# A nanobody against TrbH, variant by variant

The target, conjugal transfer protein TrbH from Legionellaceae (possibly one domain of it): MKKLSVLLLVILLSSCTSMQYGNFTVASQSKDIYLAKDATSQLIRIYPPAQNTFYISQKVNDGFGINLIHEMRNKGYGVIENIQPRQKANFFYIVDEIKSGYHYRVSLYIGSQTLSRIYVKTKENIAPTSPWSHKE

The starting nanobody: EVQLVESGGGLVQTGDSLRLSCAASGSTSSIKMSAWFRQAPGKQRELVARVDRDGDAGYADFAKVRFTISRDTAKQTVYLQMSSLRPEDTAVYYCAVFARATLYWGQGTQVTVSS

Co-folded model of the target and the binder:
Amino acid sequence: MKKLSVLLLVILLSSCTSMQYGNFTVASQSKDIYLAKDATSQLIRIYPPAQNTFYISQKVNDGFGINLIHEMRNKGYGVIENIQPRQKANFFYIVDEIKSGYHYRVSLYIGSQTLSRIYVKTKENIAPTSPWSHKE
Amino acid sequence: EVQLVESGGGLVQTGDSLRLSCAASGSTSSIKMSAWFRQAPGKQRELVARVDRDGDAGYADFAKVRFTISRDTAKQTVYLQMSSLRPEDTAVYYCAVFARATLYWGQGTQVTVSS
Repeated sequence: MKKLSVLLLVILLSSCTSMQYGNFTVASQSKDIYLAKDATSQLIRIYPPAQNTFYISQKVNDGFGINLIHEMRNKGYGVIENIQPRQKANFFYIVDEIKSGYHYRVSLYIGSQTLSRIYVKTKENIAPTSPWSHKE
Repeated sequence: EVQLVESGGGLVQTGDSLRLSCAASGSTSSIKMSAWFRQAPGKQRELVARVDRDGDAGYADFAKVRFTISRDTAKQTVYLQMSSLRPEDTAVYYCAVFARATLYWGQGTQVTVSS
């Protein structure tokens, strides 16, 4: 009885700790908000909000992801946060730093399409260094 | 779907180099991005490096100087070259690929760096 109860507790704890992250940069509220707003602006140009619902394939607990979902919902997108791998997700994001230094990349993987943009960060500002790239 | 098998982990000393390999099989033509993550005891899983289909690589801040990700498309294999290893690099290293809006994971390979 006690050994079975402990085993069940351990199994449940292990299941609750599995996570997928999308933002691999040092947290910065101004950067995360700026990037999220710029990404949402690009989404609106391609995917009409009233006609699109996005199913997120990752857990969202980072500043970029939280702001991105907030901005997308404010613009009228349906956004379903998806924990289960069996559900059909169609949206995944990555924010990382390019090896050449001080450059960030936002990548949005939407169905078969990839949208990406590169930004440079100075001490006080962040700005794009390229137009949005669209790839299949 | 996609199956991933990591190899190349082991016990090494501070300052050593080590190359991890990740072989992919199954629906590999749908892979848009390949990556290495790591998880140290008591920590959350974190990105080490990723490479997209065009060969463009991205790195976590701690990895951008000492680690290099590369890909052999003919072998469907992704590598992580790690140099100047330190005890804080001790972790289970996971290969991951992104395909069809899903991130697929390998089983992980242990890297242990002794003083």

The site was a set of target strands bearing F92, I94, D96, R105, S107 and Y109, bordered by loop residues including Q20, Y21 and F24. The nanobody's R50 reached the middle, forming a salt bridge with D96 and hydrogen bonds to S107 and Y109, while its M33 and F98 packed on neighboring nonpolar side chains. Numbering is sequential along each chain, without an antibody scheme.

All structures and binding outcomes here are computed estimates that no experiment has tested.

## 1. M33D, R53Y, A99P

Replacing M33 in CDR1 with aspartate, R53 in CDR2 with tyrosine and A99 in CDR3 with proline gave a variant that scored above the start and became the running best. M33 had packed on the target's I94 and Y109. D33 kept only Y109 but added a hydrogen bond, a natural pairing for a carboxylate and a tyrosine hydroxyl. Y53 packed on the target's K135, where arginine had made no steady contact and would have brought a like charge. P99 made no steady contact either. The pose also shifted, bringing the binder's D52 and D56 against the target's R105, so no single replacement could take the credit.

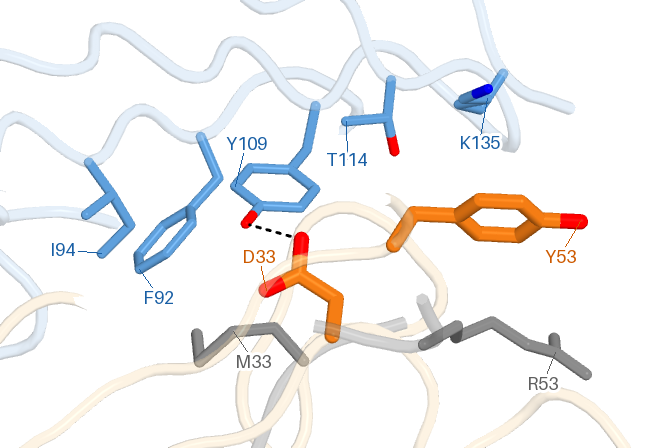
M33D and R53Y near target I94, Y109 and K135, with old side chains gray, new ones orange and target residues blue. These views use one predicted model apiece and draw its polar contacts as dashes; a bond that most other predictions lack is treated as absent in the text.

## 2. K32S, R100S, A101S

With serines at 32 in CDR1 and at 100 and 101 in CDR3, the variant scored below the running best. Position 32 lacked steady contacts before and after, and 100 only grazed the target. S101 kept alanine's packing on target N90 but traded F91 and Y109 for a backbone hydrogen bond with G111. These contacts did not single out a cause.

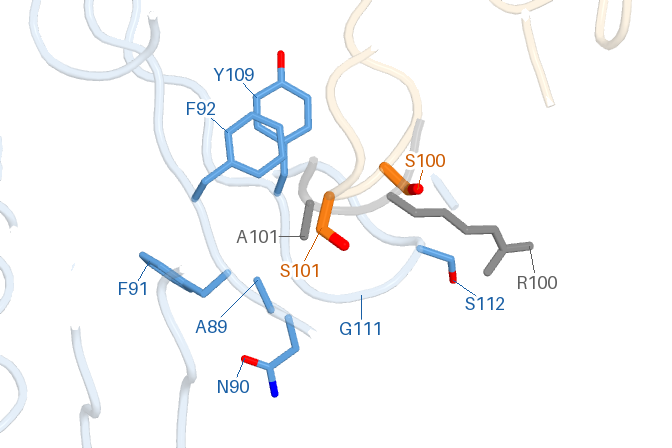
A101S and R100S beside target N90, F91, Y109 and G111.

## 3. D33L, Y53G, D56S

D33L in CDR1, joined by Y53G and D56S in CDR2, scored far below the running best. Leucine packed on the target's I94 but could not supply the hydrogen bond to Y109, and glycine had no side chain to lay against K135. S56 still hydrogen-bonded to R105. In the shifted pose, the binder's F98 also left I94 and Y109, suggesting that one new nonpolar contact was poor compensation.

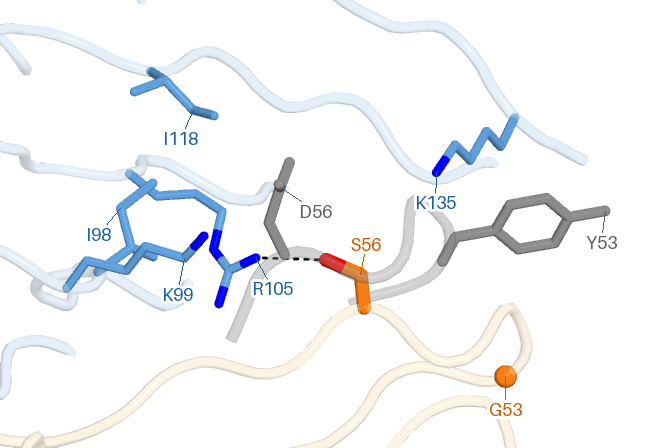
D56S and Y53G with target R105 and K135.

## 4. Y53Q, R100S, L103I

Y53Q in CDR2 with R100S and L103I in CDR3 scored about level with the running best, which was retained. Glutamine packed on the target's K135 as tyrosine had, suggesting that a ring was not essential there. Position 100 remained peripheral, and I103 kept leucine's contact with target F92 while losing Q20.

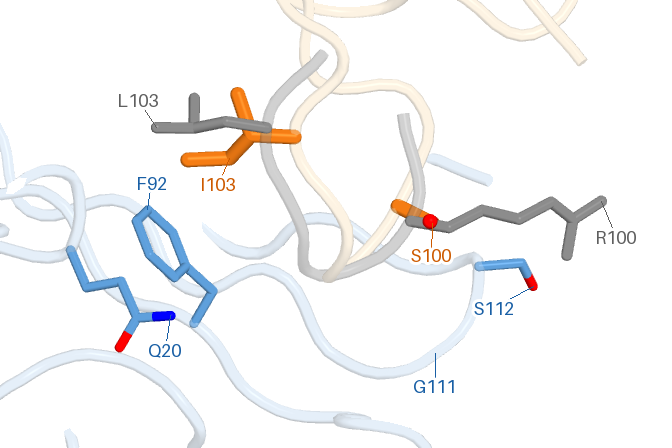
L103I and R100S near target Q20, F92, G111 and S112.

## 5. Y53F, R100Y, L103Y

Phenylalanine at 53 and tyrosines at 100 and 103 left the variant far below the running best. It had no reliable pose, so new contacts could not be read. Y53F removed only a hydroxyl, whereas L103Y put a larger ring where leucine had fitted against the target's Q20 and F92. Crowding was possible but unproven.

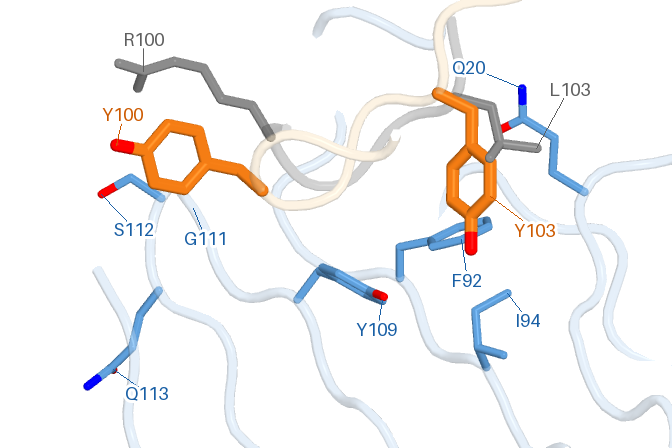
L103Y and R100Y overlaid on the earlier pose, near target Q20, F92 and G111.

## 6. D33Y, D56S, T102R

The variant carrying D33Y, D56S and, in CDR3, T102R scored far below the running best. No dependable binding arrangement emerged. T102 had made no steady contact, but the other replacements removed acidic residues beside the target's Y109 and R105. A bulky tyrosine may have been a poor substitute for the compact D33.

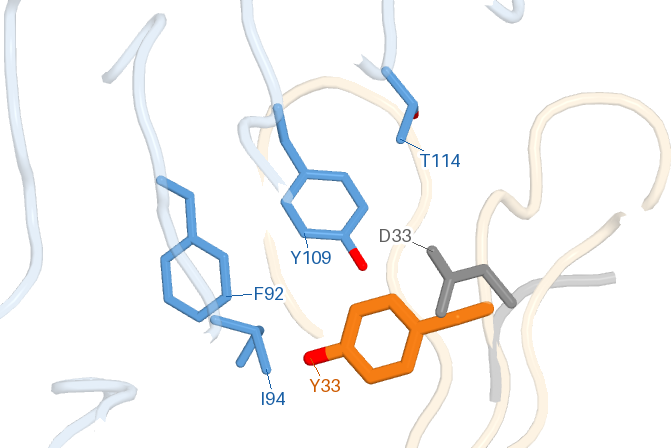
D33Y overlaid on the earlier pose, near target F92, I94 and Y109.

## 7. D33L, Y53R, A57T

Combining D33L with Y53R and A57T in CDR2 also scored far below the running best. L33 again exchanged the target's Y109 for I94, and R53 did not hold K135. Position 57 swapped a backbone hydrogen bond with target K99 for one with R105. As the pose moved, the binder's D52 lost its salt bridge to R105 and D56 its hydrogen bond, plausibly adding to the cost.

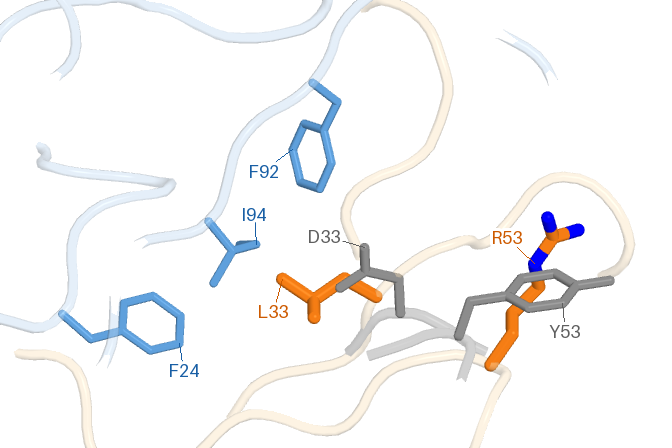
D33L and Y53R near target F24, F92 and I94, with the old binder overlaid on the new pose.

## 8. G58V, T102Q, L103N

G58V in CDR2, with T102Q and L103N in CDR3, scored far below the running best. Its placement on the target was uncertain. G58 had skimmed the target's E97, I98, K99 and R105, where a branched valine might not fit. Asparagine also put a polar group where L103 had packed on target F92.

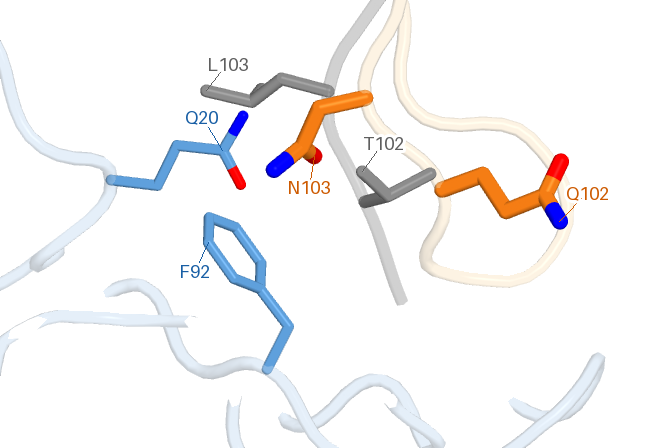
L103N and T102Q overlaid on the earlier pose, beside target Q20 and F92.

## 9. D54S, R100S, A101S

Serines at 54 in CDR2 and at 100 and 101 in CDR3 scored far above the running best, and all were carried forward. S54 gave up a salt bridge with the target's K135, and S101 left alanine's packing partners N90, F91 and Y109. In exchange, the backbone of S100 hydrogen-bonded to target Y21. The binder's F98 moved from F92 onto Q20 and Y21, and its framework F37 gained Q20.

This closer engagement of the target's loop probably helped. Yet the same CDR3 serines had scored lower alongside K32S in variant 2, so their value appeared to depend on keeping K32, introducing S54, or both.

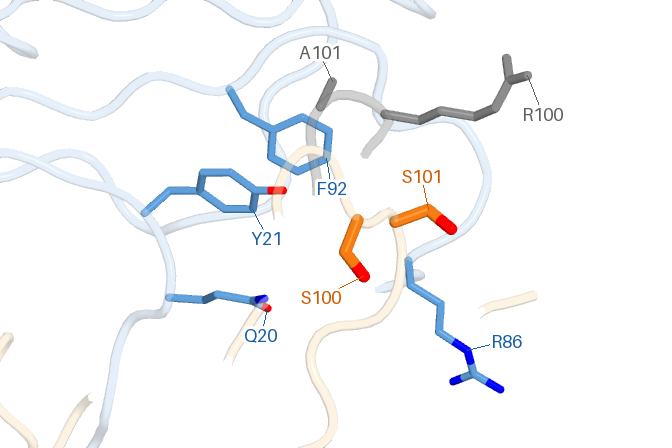
A101S and R100S near target Q20, Y21, R86 and F92, with the old binder overlaid on the new pose.

## 10. D56T, G58S, Y59S

The CDR2 replacements D56T, G58S and Y59S scored far below the new running best. The modelling settled on no convincing pose. D56 had bonded through its backbone to the target's R105, while G58 and Y59 had only brushed E97 and its surroundings. Lost negative charge or an altered backbone shape could have been responsible.

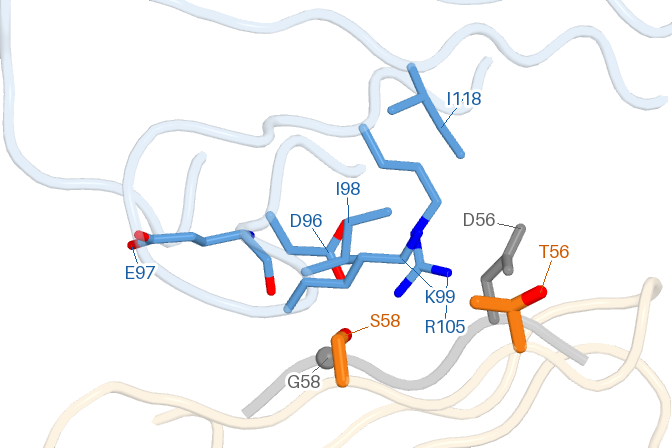
D56T and G58S overlaid on the earlier pose, near target E97, I98 and R105.

## 11. D56S, P99A, L103G

With D56S in CDR2 and P99A and L103G in CDR3, the variant fell far below the running best. S56 lost the hydrogen bond to target R105, and A99 lost the packing that proline had by then acquired on Y109. Position 103 made only glancing contacts either way. The pose shifted, taking the binder's F37 and F98 off Q20 and breaking the S100 bond to Y21. Removing proline and adding glycine may have loosened CDR3.

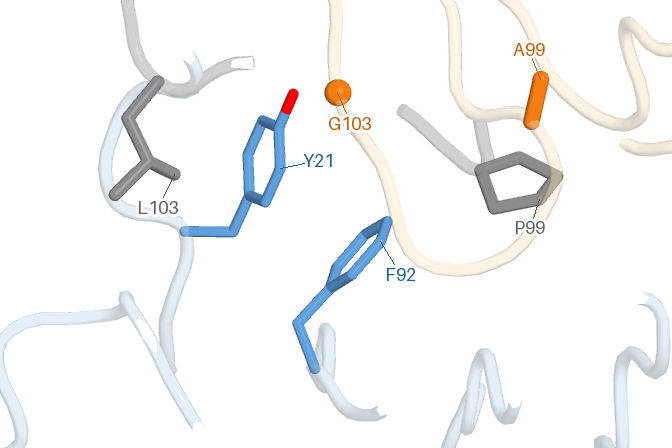
L103G and P99A near target Y21 and F92, with the old binder overlaid on the new pose.

## 12. R50S, S101N, Y104N

R50S in CDR2, together with S101N and Y104N in CDR3, scored far below the running best. No trustworthy complex was predicted. S101 and Y104 had touched the target little or not at all, making R50 the likeliest loss. Serine had neither the charge to pair with target D96 nor the length to span I94, S107 and Y109.

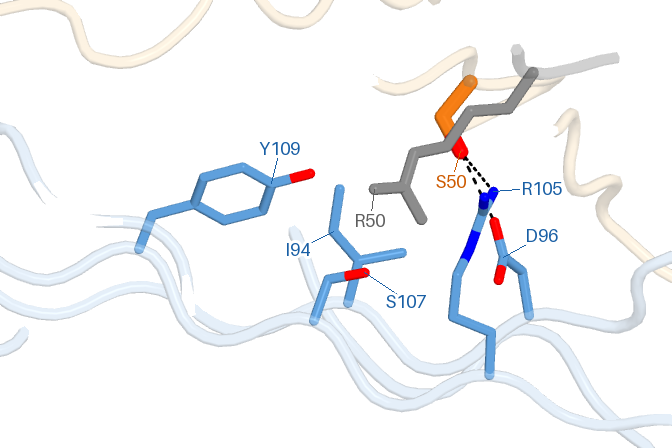
R50S with target I94, D96, R105, S107 and Y109.

## 13. P99Y, L103T, Y104Q

The CDR3 replacements P99Y, L103T and Y104Q put the variant far below the running best. Despite its size, Y99 made no steady contact where proline had packed on the target's Y109. Positions 103 and 104 remained marginal. The shifted pose gained contacts through the binder's K32 but shed the same Q20 and Y21 interactions as variant 11, again suggesting that proline helped position the loop.

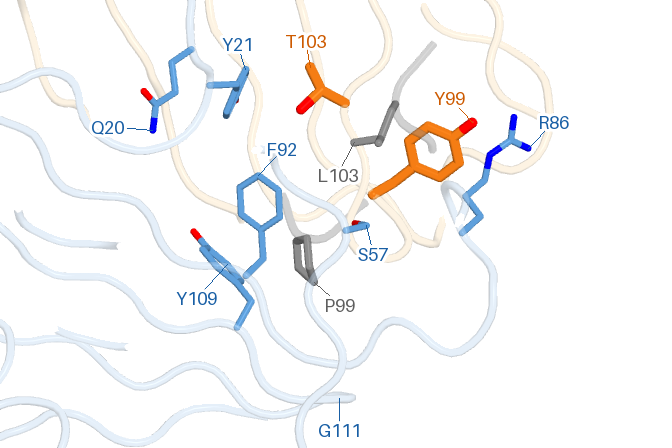
L103T and P99Y near target Q20, Y21, F92 and Y109.

## 14. G58Y, F98W, S101K

G58Y in CDR2 with F98W and S101K in CDR3 scored far below the running best. Every side chain grew, and the pose could not be trusted. F98 had nestled among the target's Q20, Y21, I94 and Y109, perhaps leaving no room for tryptophan. K101 also added positive charge where serine had grazed target R86.

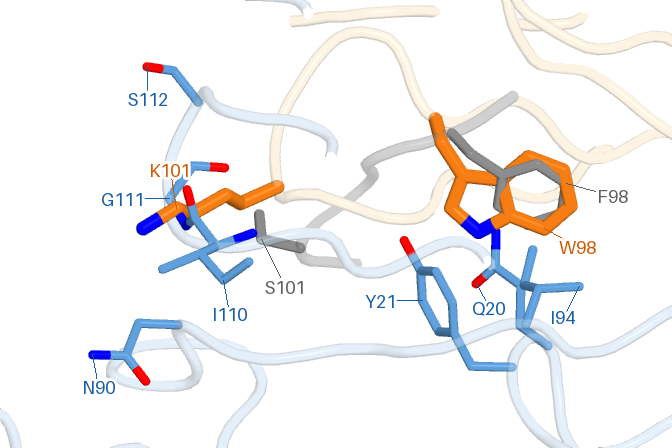
F98W and S101K overlaid on the earlier pose, near target Q20, Y21, N90 and I94.

## 15. D33W, Y53E, F98Y

Far below the running best was where D33W, Y53E and F98Y scored. Without a credible pose, there was no telling whether E53 paired with the target's K135. Tryptophan removed the carboxylate beside target Y109, and Y98 added a hydroxyl to a well-surrounded ring; either might have disturbed the fit.

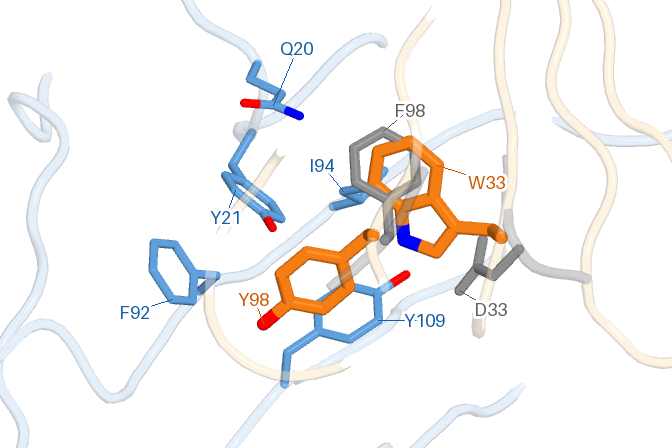
F98Y and D33W overlaid on the earlier pose, near target Q20, Y21, I94 and Y109.

## The best design

Variant 9 was the overall best, carrying M33D, R53Y, D54S, A99P, R100S and A101S. It scored far above the start, with a confidently predicted interface.

Its sequence: EVQLVESGGGLVQTGDSLRLSCAASGSTSSIKDSAWFRQAPGKQRELVARVDYSGDAGYADFAKVRFTISRDTAKQTVYLQMSSLRPEDTAVYYCAVFPSSTLYWGQGTQVTVSS

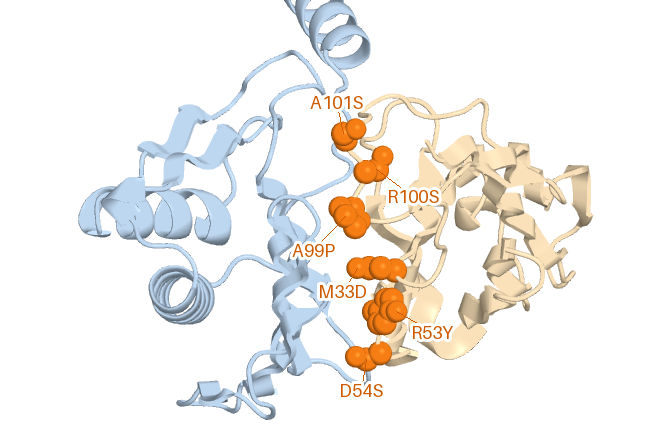
The whole final complex, with the target pale blue, the binder pale orange and side chains that differ from the start as orange spheres.

## What this target wants

No replacement was tested alone, so these preferences are inferences. On the target's strands, the predictions favor a long, positive R50 reaching D96, S107 and Y109, a compact acidic D33 bonding to Y109, and D52 and D56 beside R105. At binder position 53, a neutral tyrosine or glutamine can pack on K135, while the salt bridge from position 54 appears dispensable.

Toward the target's Q20 and Y21, the predictions favor F98, which also reaches I94 and Y109, followed by a rigid P99 and small serines at 100 and 101 in the company of K32 and S54. Framework F37, L47 and W105 complete the packing on target M19, Q20 and F24.

The predictions argue against large hydrophobic residues at binder position 33, any side chain at G58, larger rings at 98, and giving up R50, D56 or P99.